User: What kind of surface does the binder cover on this target, a putative auto-transporter adhesin head GIN domain-containing protein from Bacteroidota? The binder is a 73-residue minibinder.

Target: MKKIIFILLCFWGTAALAQNGVVEFDRNALERPISGSFSSVQVSTGVELMITQADEIKLAVSMADTMYADQFKTEVKDGVLKIYFDYKQLGKKLFKDKKLKAYLAVKDLSKIKGSSGARVIFTNPFHADEMELHFSSGAMATGKLVSKMLSIDVNSGALIHISGNANEVTLAASSGAQIKGYDLIAGNCHAKASSGGEATISVTDALKARANSGGSIHYKGSVSNIEANTGTGGTVKRANI

Starting binder: MTKFQRALEEAIEDLEDEDEDFSPSVKYLRSLKKNGKSLDDFEAAYESTPEGSPEFKVIAPALDVVARILRRS

Reply: It covers a row of loops rich in serine and glycine, along with a neighbouring stretch that carries aromatic residues, several lysines and a short helix. All structures and outcomes here come from computation, with none measured in an experiment.

User: The first round makes Glu13→Asp in the binder's helix 1. What does the glutamate touch, and what happens?

Reply: The starting design has no reliably predicted placement on the target, so no contacts can be assigned. The substitution gives a predicted loss and is dropped. The variant has no reliable placement either, leaving the comparison uncertain and unexplained.

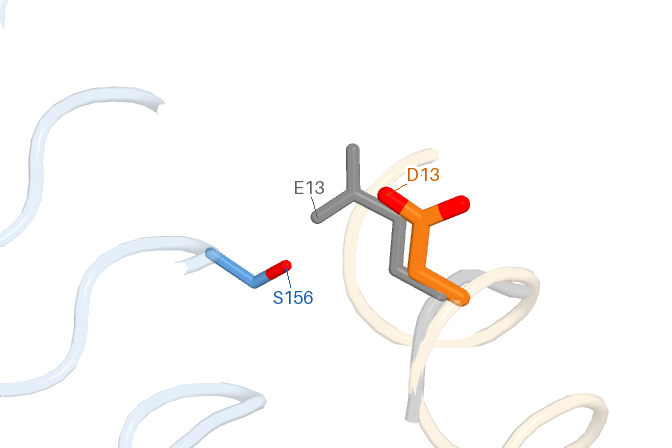
Binder Glu13→Asp near target Ser156, with the old side chain in gray, the new one in orange and target residues in blue. Dashes in these pictures mark polar contacts in a single prediction; the description keeps to bonds found in a majority of the models.

User: What about Glu10→Gln, in the same helix?

Reply: Glu10 likewise has no dependable contacts to begin with. The modelled interface improves greatly, making this the best design so far. The binder now has a defined position, with Gln10 just brushing target Ser137, Gly138 and Ser156. Such light contact hardly explains the gain, though removing a charge from an acidic helix may help.

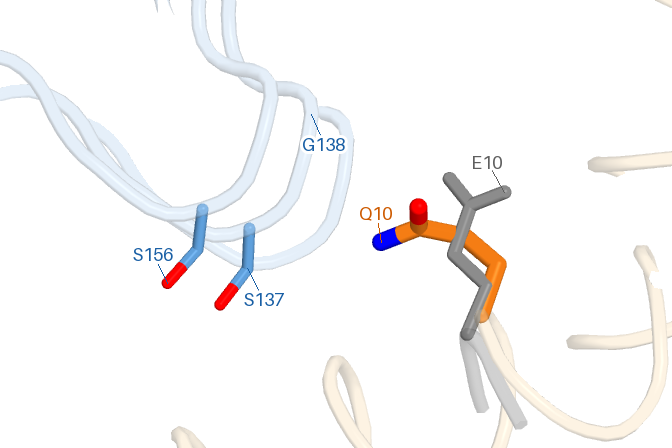
Binder Glu10→Gln with target Ser137, Gly138 and Ser156.

User: With Gln10 in place, how does Glu18→Tyr fare in the binder loop after helix 1?

Reply: Glu18 hydrogen-bonds to target Ser44, Thr45 and Ser116, including the Thr45 backbone, and rests against Ser116. Predicted binding is much weaker with tyrosine, so glutamate stays. The variant cannot be placed with confidence. A carboxylate can accept hydrogen bonds from several directions, which a bulky phenol probably cannot reproduce here.

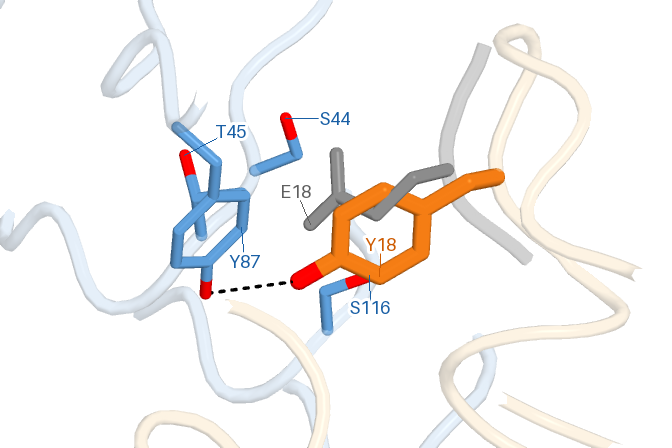
Binder Glu18→Tyr with target Ser44, Thr45, Tyr87 and Ser116.

User: And Arg68→Gln, in the binder's helix 4?

Reply: Arg68 lies against target Gly46 and hydrogen-bonds to the backbone of target Ser116. The result is a large predicted loss, and arginine is retained. No dependable binding position remains. Glycine leaves the target's backbone exposed, and glutamine may lack the reach and broad, flat tip to cover it.

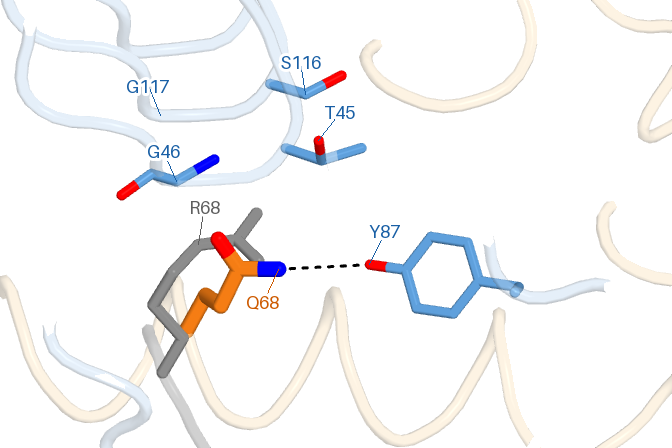
Binder Arg68→Gln with target Thr45, Gly46, Tyr87, Ser116 and Gly117.

User: What does Asp17→Glu do in binder helix 1?

Reply: Asp17 hydrogen-bonds to target Ser136 and Ser137 and sits against the latter. The modelled interface deteriorates sharply, so aspartate stays. The variant's placement is unreliable. Since the charge is the same, length is the likely cause: an extra methylene could carry the carboxylate past the serines.

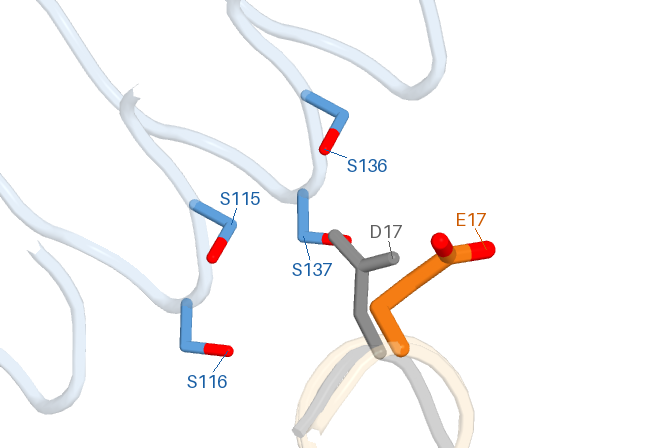
Binder Asp17→Glu, with the variant laid onto the earlier design's pose, beside target Ser115, Ser116, Ser136 and Ser137.

User: The next round tries Glu20→Gln, in the binder loop.

Reply: Glu20 sits close to target Asp86, which is also negative. The variant is predicted to bind more tightly and becomes the best design so far. Gln20 only grazes target Tyr84, Phe85, Asp86 and Tyr87. The neutral amide probably relieves repulsion while keeping a similar size and polarity.

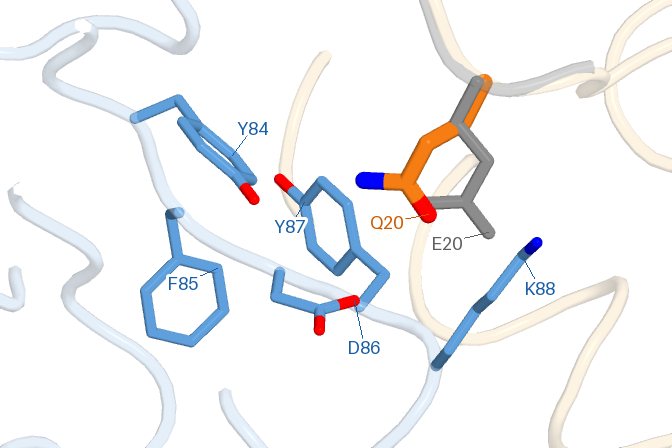
Binder Glu20→Gln with target Tyr84, Phe85, Asp86, Tyr87 and Lys88.

User: On the design with both glutamines, what comes of Pro61→Phe in helix 4?

Reply: Pro61 nestles against target Tyr87 and Leu90. Predicted binding is greatly reduced, and proline is kept. With phenylalanine the binder has no convincing placement. The patch is hydrophobic, but it may only have room for a compact side chain.

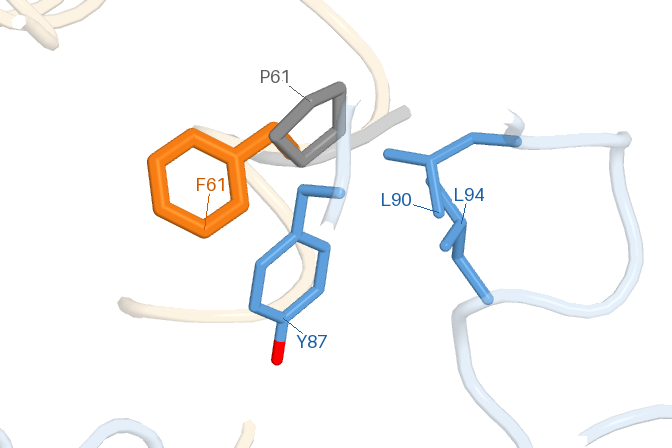
Binder Pro61→Phe with target Tyr87, Leu90 and Leu94.

User: How about Asp14→Pro, in binder helix 1?

Reply: Asp14 touches target Ser116 and hydrogen-bonds to it through the binder's backbone. This is a large predicted loss and is not kept. Pro14 preserves both interactions and adds contact with target Ser137, while binder Glu51 meets target Gly91, so the contacts do not explain the result. Proline may strain the helix, or the negative charge may matter.

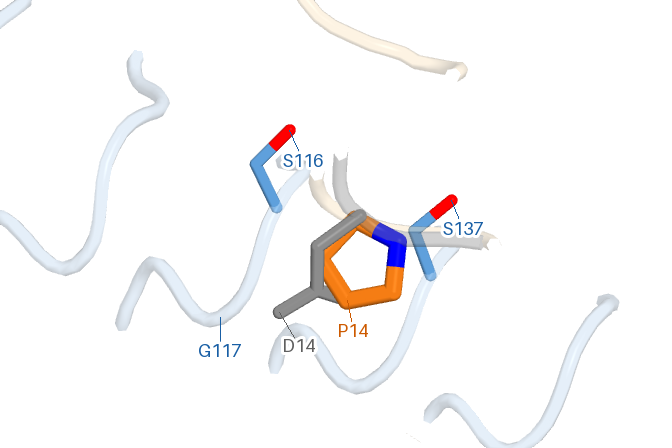
Binder Asp14→Pro with target Ser116, Gly117 and Ser137.

User: And Thr49→Gln, in the binder loop after helix 3?

Reply: Thr49 has no consistent contact with the target. Predicted binding is essentially unchanged, and threonine stays. Glutamine finds no lasting partner either, which suggests this position contributes little to the interface.

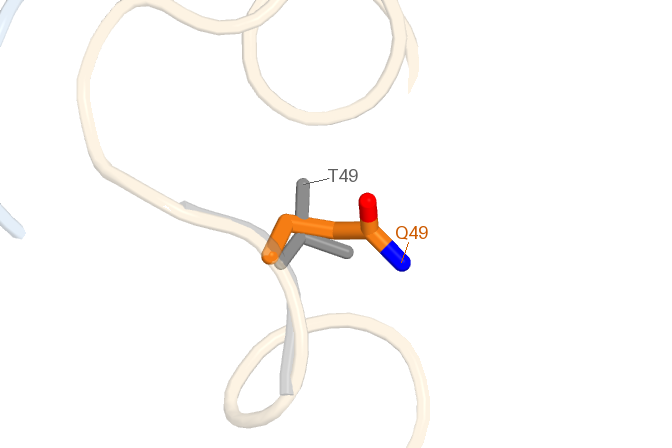
Binder Thr49→Gln, with no target residue near enough to be drawn.

User: Back at binder position 14, what does Asp14→Lys give?

Reply: The aspartate again starts with its contact and backbone hydrogen bond to target Ser116. The variant is predicted to bind far more weakly and is discarded. Its position on the target becomes uncertain. Both lysine and proline remove the negative charge, so this site may prefer an acid.

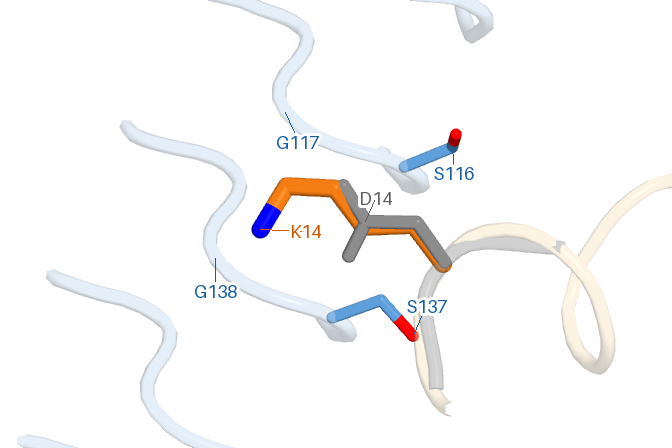
Binder Asp14→Lys with target Ser116, Gly117, Ser137 and Gly138.

User: What happens with Arg68→Lys?

Reply: Binder Arg68 still covers target Gly46 and bonds to the target's Ser116 backbone. The modelled interface deteriorates severely, so arginine remains. As with glutamine, no trustworthy placement emerges. Positive charge alone appears insufficient, which points to the shape of arginine's guanidinium group.

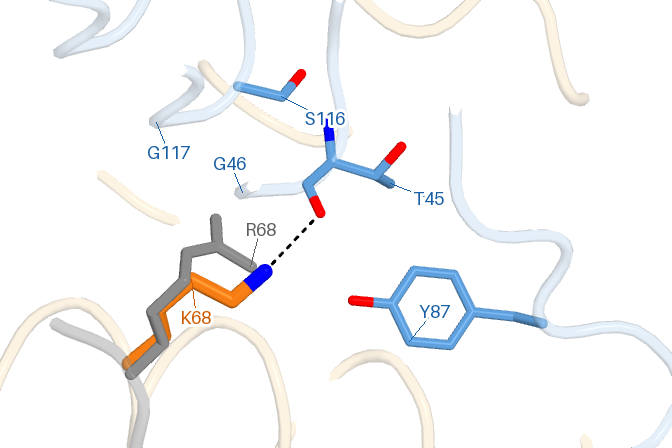
Binder Arg68→Lys with target Thr45, Gly46, Tyr87, Ser116 and Gly117.

User: And the same exchange one helical turn along, Arg72→Lys?

Reply: Binder Arg72 hydrogen-bonds to the backbones of target Gly46 and Gly117, and lies against target Arg119 despite their like charges. Predicted binding is weaker, and the substitution is dropped. Lys72 makes no steady contact. Binder Arg71 also loses its salt bridge to target Asp97, although binder Asp17 gains contact with target Ser115. Lysine's single amino group probably cannot span the glycine loops as guanidinium does.

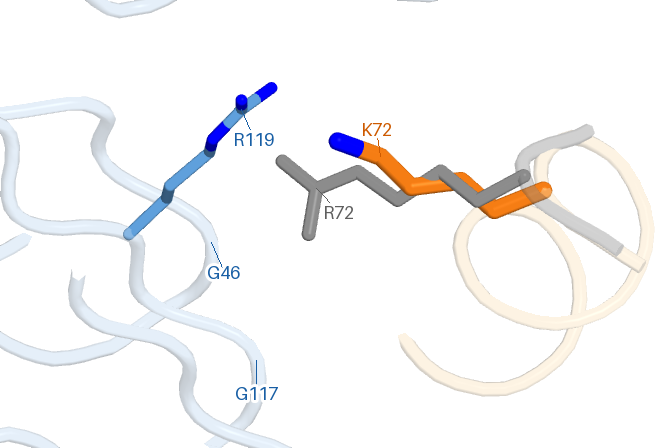
Binder Arg72→Lys with target Gly46, Gly117 and Arg119.

User: What does Pro61→Met do?

Reply: The binder's proline rests on target Tyr87 and Leu90. There is a large predicted loss, so proline stays. Met61 keeps Tyr87 but misses Leu90. Binder Glu18 also loses a hydrogen bond to target Thr45, and binder Phe56 loses contact with target Lys92. Taken with phenylalanine, this suggests that larger side chains disturb how the binder seats.

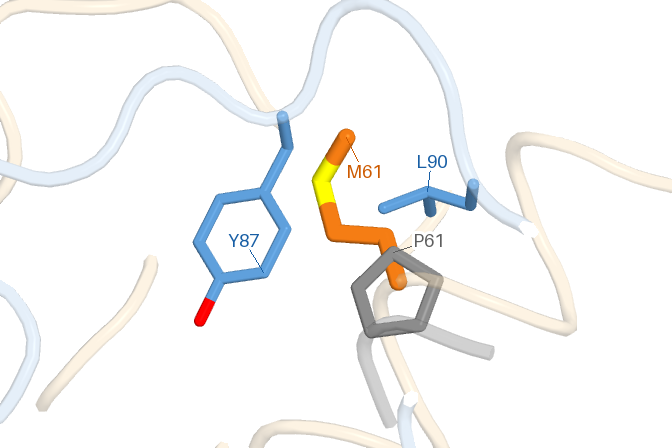
Binder Pro61→Met with target Tyr87 and Leu90.

User: How does Arg71→Trp fare, also in binder helix 4?

Reply: Arg71 lies against target Asp97 and forms a salt bridge with it. Predicted binding is reduced, and arginine is retained. Trp71 contacts target Lys96 and Asp97, but the salt bridge is gone and binder Pro61 slips off target Leu90. The added packing apparently does not make up for the charge pairing.

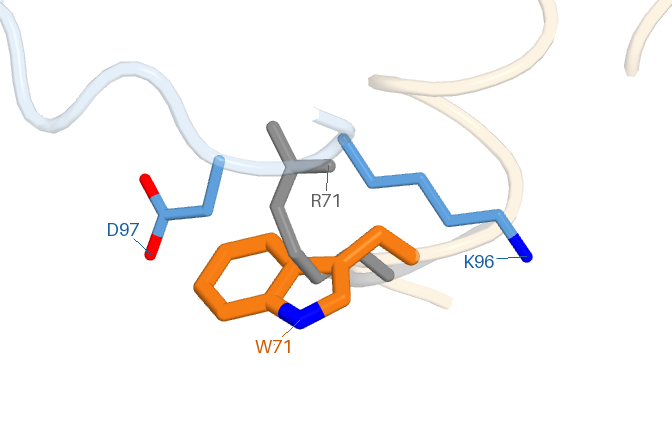
Binder Arg71→Trp with target Lys96 and Asp97.

User: And Asp14→Glu?

Reply: Binder Asp14 has its contact and backbone hydrogen bond with target Ser116. This brings a predicted gain, and the variant becomes the best design so far. Glu14 keeps both interactions and reaches target Ser137, although binder Glu18 and Arg68 lose their hydrogen bonds to Ser116. Proline also reached Ser137, so that contact alone is an unlikely explanation. Glutamate may benefit from keeping the negative charge while suiting a helix better than aspartate.

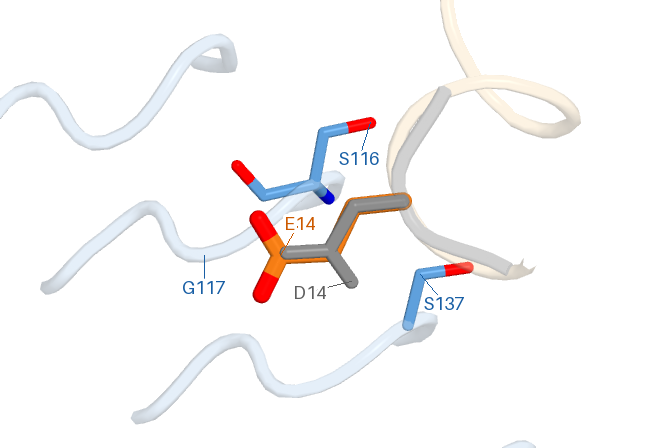
Binder Asp14→Glu with target Ser116, Gly117 and Ser137.

User: With Glu14 carried forward, what about Arg68→His?

Reply: In this design, binder Arg68 simply lies against target Gly46. Predicted binding is far weaker with histidine, so arginine stays. His68 barely reaches target Gly46 and Gly117, and binder Arg72 loses its backbone hydrogen bonds to those glycines and moves away from target Arg119. All three replacements suggest that arginine's length and flat tip matter, perhaps partly by holding Arg72 in position.

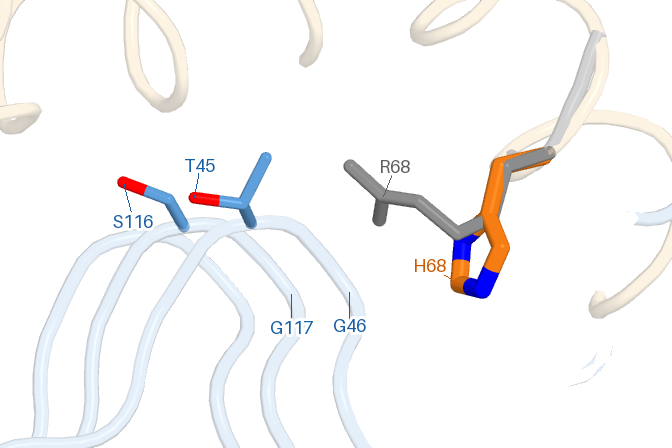
Binder Arg68→His with target Thr45, Gly46, Ser116 and Gly117.

User: What happens when Phe22→Leu, in a binder loop, is combined with Tyr46→Trp, in helix 3?

Reply: Phe22 rests on target Tyr87, and Tyr46 on target Lys93. The modelled interface improves, and both substitutions are kept. Leu22 maintains the Tyr87 contact, while Trp46 lies against target Lys92 and Phe95. The larger ring may cover that lysine's aliphatic stem and the phenyl group well, but neither substitution is tested alone, so the credit cannot be assigned.

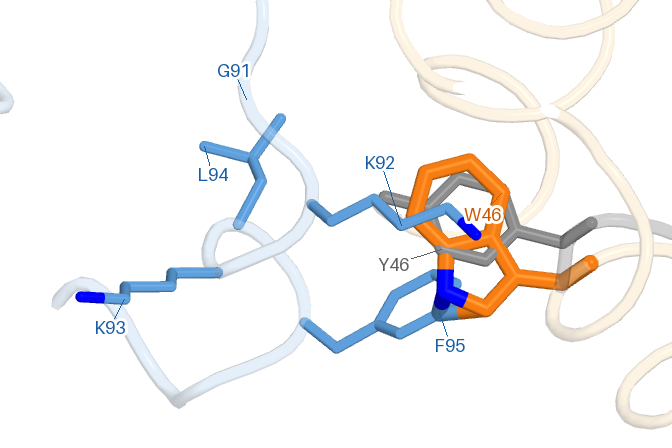
Binder Tyr46→Trp with target Gly91, Lys92, Lys93, Leu94 and Phe95.

User: Which design is best overall?

Reply: The one carrying Glu10→Gln, Asp14→Glu, Glu20→Gln, Phe22→Leu and Tyr46→Trp. Its predicted binding is much stronger than the starting design's, and its interface is modelled with confidence.

Final binder: MTKFQRALEQAIEELEDEDQDLSPSVKYLRSLKKNGKSLDDFEAAWESTPEGSPEFKVIAPALDVVARILRRS

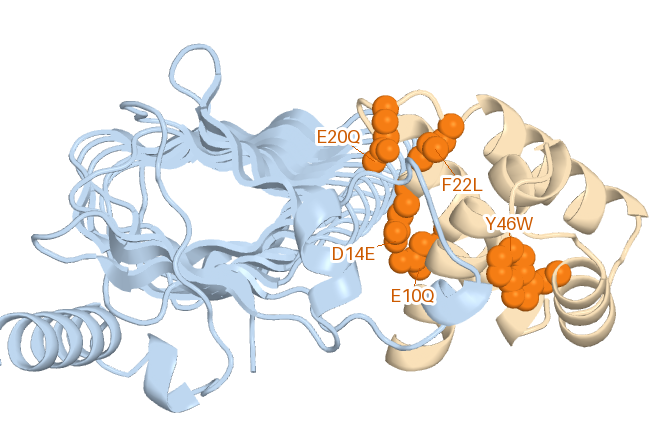
The whole final complex, with the target in pale blue, the binder in pale orange and side chains that differ from the start as orange spheres.

User: So what does this target want from a binder?

Reply: At the target's serine and threonine loops, the predictions favor acidic side chains of particular lengths: binder Glu14 at Ser116 and Ser137, Asp17 at Ser136 and Ser137, and Glu18 at Thr45. They favor neutral glutamine over glutamate at binder positions 10 and 20, with Gln20 finally hydrogen-bonding to the backbone of target Phe85 and Tyr87.

Along helix 4 they favor arginines: binder Arg68 over target Gly46, Arg72 bonding to the backbones of target Gly46 and Gly117, and Arg71 paired with target Asp97.

The target's hydrophobic patch is met by compact binder Pro61 on Tyr87 and Leu90, and by Leu22 on Tyr87 and Trp46 on Lys92 and Phe95, the latter two favored only as a pair. Binder Phe56, Ala60 and Leu63 add packing there, and Asp64 bonds to target Tyr87 and Lys98, though these positions are untested.

The predictions argue against an acid beside target Asp86 and, on the binder, against proline or lysine at 14, a longer acid at 17, bulky side chains at 18 or 61, and replacing the interface arginines, even with lysine at 68 or 72.